# Variants of a Minibinder Against the Sulfurtransferase TusE Homolog

The target was the sulfurtransferase TusE homolog of *Haemophilus influenzae*.

Target sequence: MLNINGIEVETDKDGYLLHSQQWNEDAARAIAQLESIELTDAHWEVIYFVRDFYQEYNTSPAIRMLVKAMAEKLGADKGNSRYLQHLFPEGPAKQATKLAGLPKPAKCL

Starting binder sequence: GPSPAERETAERKAIKNIEFLRKLIADSDFWEAPDGNDPESGLPPVEEAFEELQAFFRTLFALARIASPELLRRAEELYRYFLRKGAEYAAQ

All structures and binding changes described here were computed by a predictive model, and none was measured.

## Helix 2 and its neighbors

The first mutant changed binder phenylalanine 30 to methionine. In helix 2, Phe30 had rested against target Arg64 and Met65, with its backbone hydrogen bonded to that arginine. As modeled, the change appeared to impair binding severely. Met30 kept the Arg64 contacts but lost Met65, and the binder shifted on the target, suggesting that the broad ring helped to seat it. The starting design remained the parent sequence.

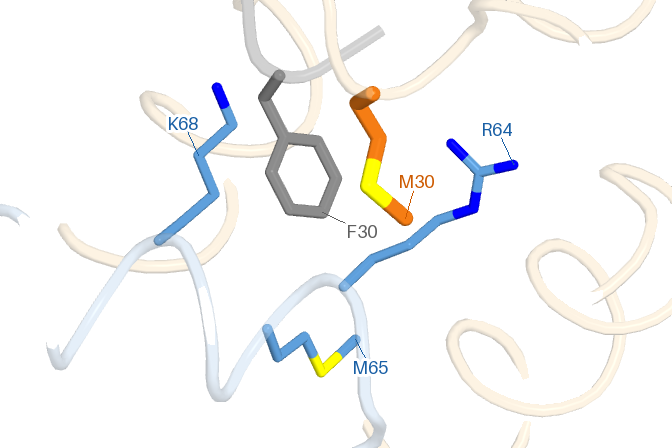
Binder phenylalanine 30 (gray) to methionine (orange), with target Arg64, Met65 and Lys68 (blue). Here and below, any dashes link polar atoms that lie close in one sampled model; the discussion ignores those that don't recur across predictions.

The next mutant combined binder phenylalanine 30 to aspartate with alanine 55 to leucine. Whereas Phe30 lay against target Arg64 and Met65, binder Ala55 in helix 3 had only grazed target Thr59 and Cys108. The binder with both changes was predicted to fall far short of the parent sequence and was dropped. The model could not place it reliably on the target. Losing the ring was a plausible cause, although the leucine may have contributed.

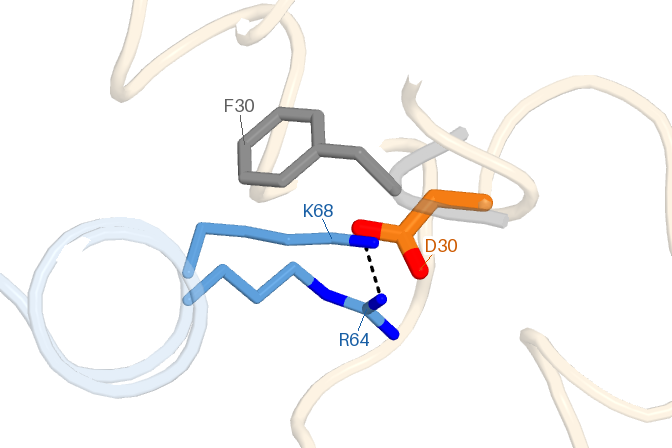
Binder phenylalanine 30 to aspartate, with the old binder overlaid on the new pose beside target Arg64 and Lys68.

## Helices 1 and 3 around target Tyr57

In helix 1, binder lysine 13 was changed to tyrosine. Lys13 had lain along target Asn58, hydrogen bonding to it and to the backbone of target Gln55. The change loosened the predicted grip and was not kept. Tyr13 touched target Glu56, Tyr57 and Asn58 without making those bonds, and the binder moved. Added surface apparently could not replace well-placed polar contacts.

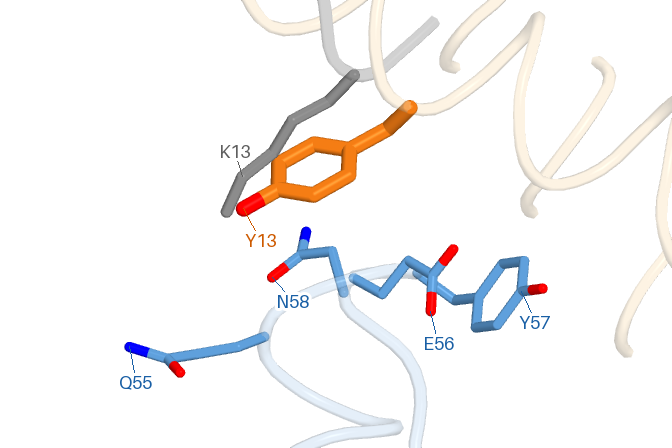
Binder lysine 13 to tyrosine, with target Gln55, Glu56, Tyr57 and Asn58.

In helix 3, binder phenylalanine 56 was changed to isoleucine. The ring had nestled among target Phe53, Tyr57, Thr59 and Met65. The model indicated that binding was probably impaired, so the parent sequence stood. Of those residues, Ile56 reached only Thr59 and Met65, perhaps because a short, branched side chain could not extend to the target's aromatic rings.

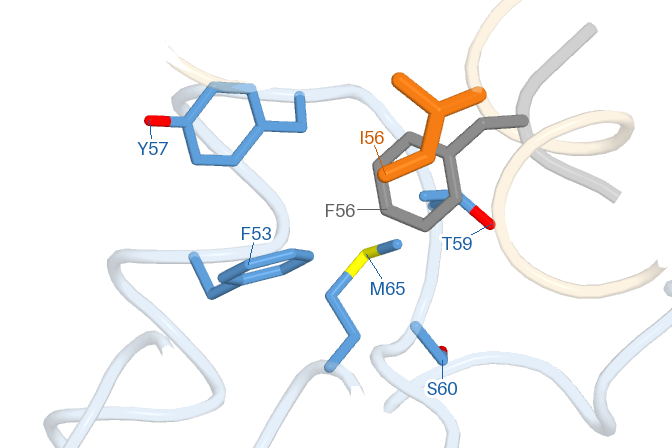
Binder phenylalanine 56 to isoleucine, with target Phe53, Tyr57, Thr59, Ser60 and Met65.

## The loop after helix 2

Another mutant changed binder glycine 36 to leucine. Gly36 had made only glancing contact with target Ile63, Arg64 and Ser81. The binder with leucine was predicted to outbind the parent sequence, and it became the new parent. Leu36 settled against target Arg64 and Val67, probably covering nonpolar surface that glycine, with no side chain, had left exposed.

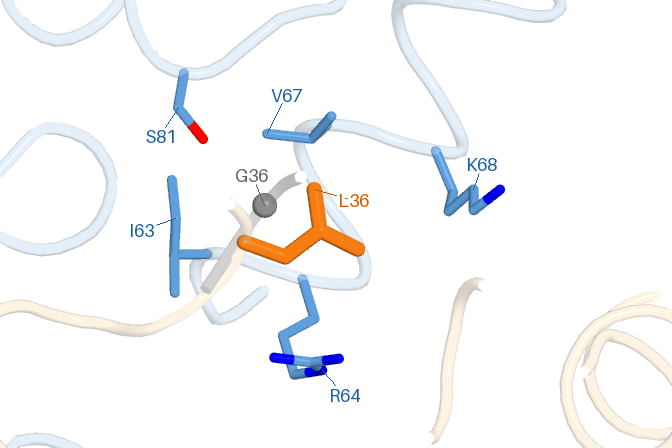
Binder glycine 36 to leucine, with target Ile63, Arg64, Val67, Lys68 and Ser81.

The binder was next altered by changing alanine 33 to asparagine. Ala33 had hydrogen bonded to target Arg64 through its backbone. The computed grip tightened slightly, and Asn33 joined Leu36 in the parent sequence. Asn33 made the same backbone bond, so its own contacts did not explain the gain. Binder Leu36 now also reached target Lys68, possibly reflecting a small adjustment of the loop.

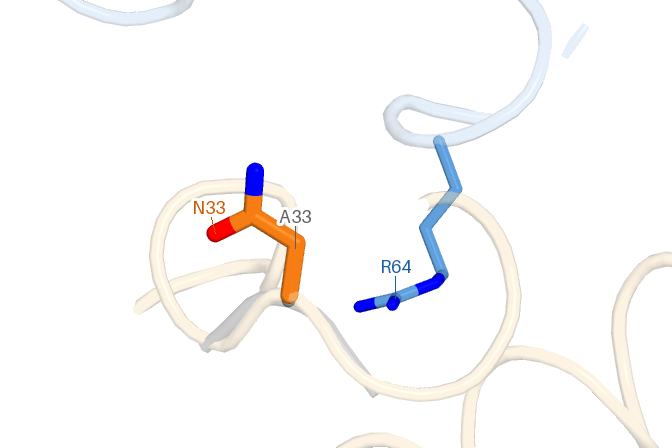
Binder alanine 33 to asparagine, with target Arg64.

## The polar edges

One mutant paired binder lysine 13 to serine with threonine 59 to leucine. Lys13 had hydrogen bonded to target Gln55 and Asn58, while binder Thr59 had touched target Asn58 and hydrogen bonded to the target's own Thr59. Modeled together, the changes appeared to impair binding greatly, and neither was retained. Ser13 had no stable partner, and Leu59 touched target Asn58 and Thr59 without a hydrogen bond. Lost polar contacts were the likely cost, though it could not be divided between the changes.

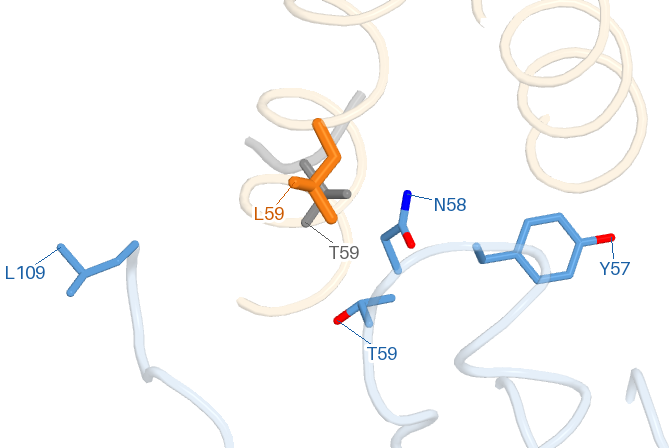
Binder threonine 59 to leucine, with target Tyr57, Asn58, Thr59 and Leu109.

Binder glutamate 40 to tryptophan was then combined with proline 45 to aspartate. Glu40, in the loop, had formed a salt bridge with target Lys94, and binder Pro45, in helix 3, had just brushed target Arg64. This mutant was predicted to underperform the parent sequence and was set aside. Asp45 gained a salt bridge to target Arg64, but binder Trp40 found no lasting contact, and binder Asn37 lost its bond to that arginine. The new charge pair apparently did not cover the losses.

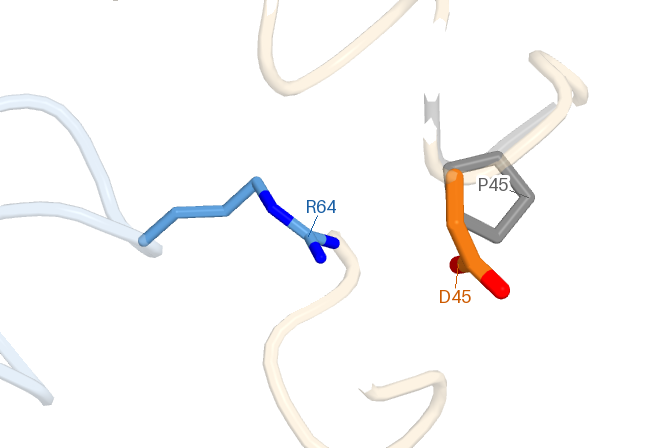
Binder proline 45 to aspartate, with target Arg64.

The binder was then altered by changing threonine 59 to serine, at the position that had touched target Asn58 and bonded to target Thr59. Its predicted grip loosened slightly, so threonine stayed. Ser59 hydrogen bonded to the backbone of target Tyr57 and Asn58 and lay against target Thr59. Keeping a hydroxyl may have limited the damage, while threonine's extra methyl group may have given a better fit.

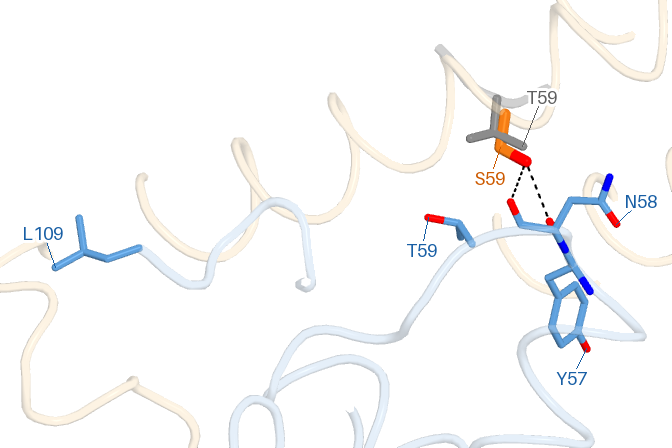
Binder threonine 59 to serine, with target Tyr57, Asn58, Thr59 and Leu109.

In the loop before helix 2, binder aspartate 27 was changed to lysine. Asp27 had formed a salt bridge with target Lys68. In the model, this reversal of charge appeared to impair binding sharply, and it was discarded. Lys27 made no persistent contact and the binder shifted, probably because an attraction had given way to repulsion between lysines.

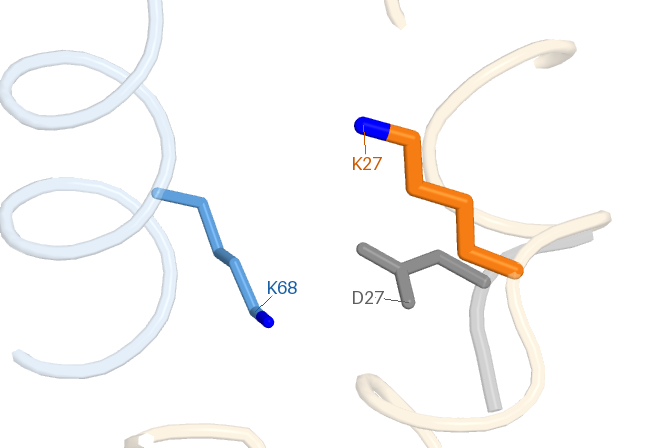
Binder aspartate 27 to lysine, with target Lys68.

## Around target Arg64

The next mutant changed binder proline 45 to arginine. Pro45 had scarcely reached target Arg64. The binder with arginine was predicted to bind less well than the parent sequence, which was retained. Arg45 was just as marginal a contact, so no direct interaction explained the result. Since mutants carrying either charge here fared worse, proline may have helped to shape this end of helix 3.

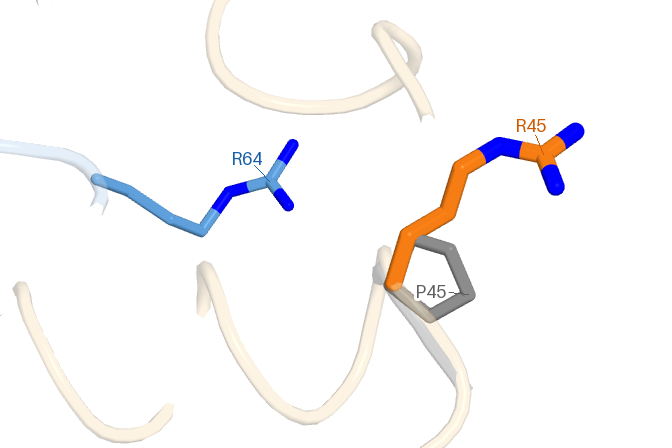
Binder proline 45 to arginine, with target Arg64.

The binder was next given lysine 23 to arginine together with leucine 36 to phenylalanine. Lys23, in helix 1, had formed a salt bridge with target Glu72, and binder Leu36 had leaned on target Arg64, Val67 and Lys68. The computed grip loosened, and neither change was kept. Arg23 preserved the salt bridge, while Phe36 met target Ile63, Arg64, Val67 and Ser81 but left Lys68. The larger ring may have fitted less well, although its effect was not isolated.

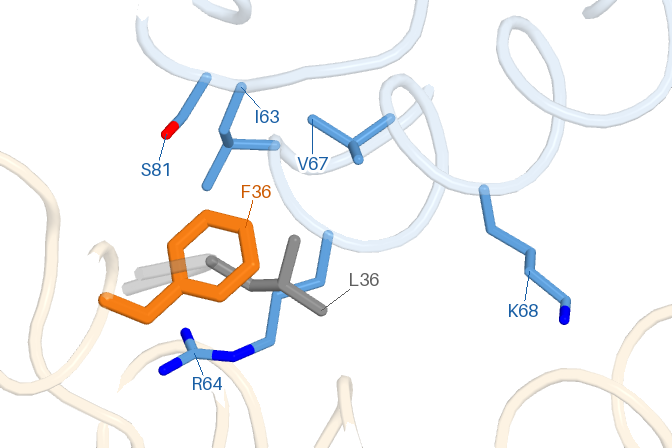
Binder leucine 36 to phenylalanine, with target Ile63, Arg64, Val67, Lys68 and Ser81.

In helix 3, binder glutamate 48 was changed to glutamine. Glu48 had lain against target Arg64 and formed a salt bridge with it. What was modeled here was a loss of charge with little change in size, and it appeared to impair binding severely. Gln48 left the arginine for target Lys107, touching it and making a backbone hydrogen bond. The negative charge thus seemed important, and glutamate stayed.

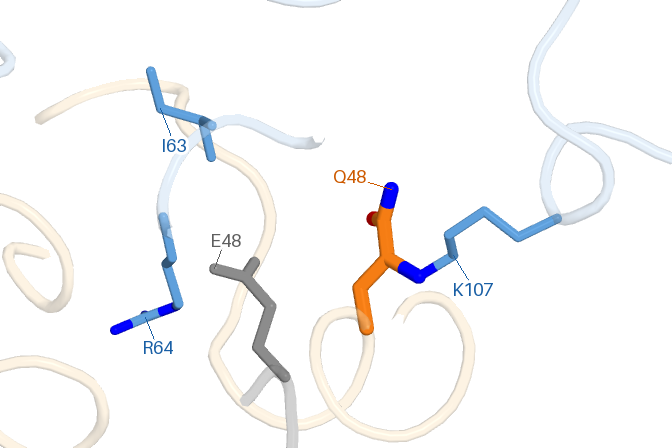
Binder glutamate 48 to glutamine, with target Ile63, Arg64 and Lys107.

## The patch at target Tyr57 and Met65

Binder lysine 16 to alanine was paired with phenylalanine 56 to methionine. Lys16, in helix 1, had touched target Glu56 and Tyr57, forming a salt bridge with the former, and binder Phe56 had contacted target Phe53, Tyr57, Thr59 and Met65. This mutant was predicted to outbind the parent sequence slightly, and both changes were kept. Ala16 still touched target Tyr57, and binder Met56 spanned target Tyr57 and Met65. Flexibility may have let methionine reach the tyrosine that isoleucine had missed, but the contacts did not explain the gain, and neither change could be credited alone.

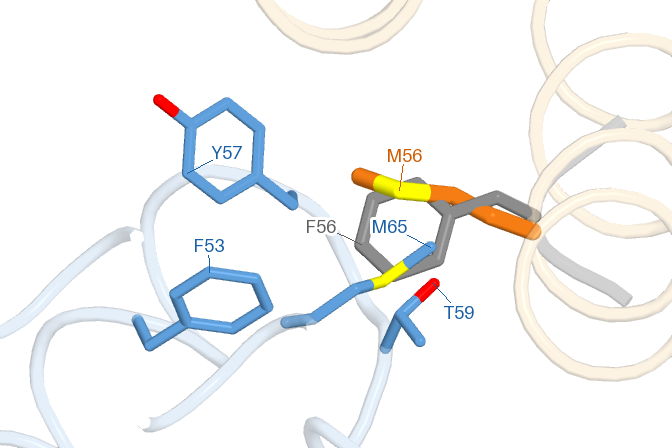
Binder phenylalanine 56 to methionine, with target Phe53, Tyr57, Thr59 and Met65.

## The whole interface

The best design carried lysine 16 to alanine, alanine 33 to asparagine, glycine 36 to leucine and phenylalanine 56 to methionine. Its interface was modeled with confidence, and it was predicted to bind far better than the starting design.

Final binder sequence: GPSPAERETAERKAIANIEFLRKLIADSDFWENPDLNDPESGLPPVEEAFEELQAMFRTLFALARIASPELLRRAEELYRYFLRKGAEYAAQ

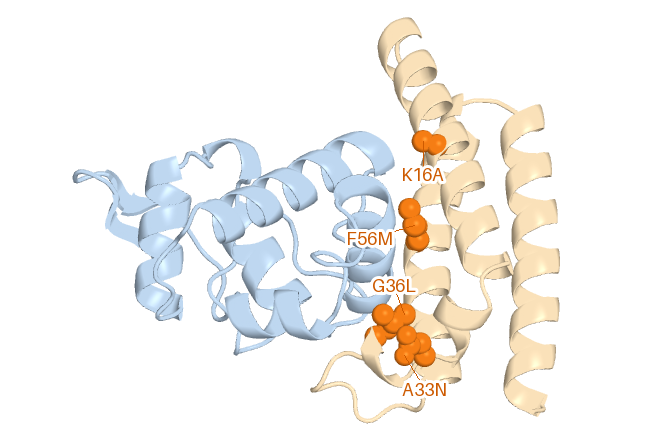
The final complex, with the target in pale blue, the binder in pale orange and the side chains that differ from the start as orange spheres.

The predictions favored a binder that met the target's positive charges with acidic side chains, especially Glu48 opposite target Arg64 and Asp27 opposite target Lys68. They also favored nonpolar cover for target Tyr57, Arg64, Met65 and Val67, supplied by an aromatic ring at binder position 30, leucine at 36, and either phenylalanine or, alongside Ala16, methionine at 56. Binder Phe20, Leu24 and Glu52 contacted the same region but were never varied.

At the edges, the predictions preferred the hydrogen-bonding side chains of binder Lys13 and Thr59 near target Asn58, along with proline at binder position 45 and, slightly, asparagine at 33. They disfavored neutralizing Glu48, reversing the charge of Asp27, removing the ring of Phe30 or trading hydrogen bonds for bulk, and probably also a short, branched side chain at binder position 56.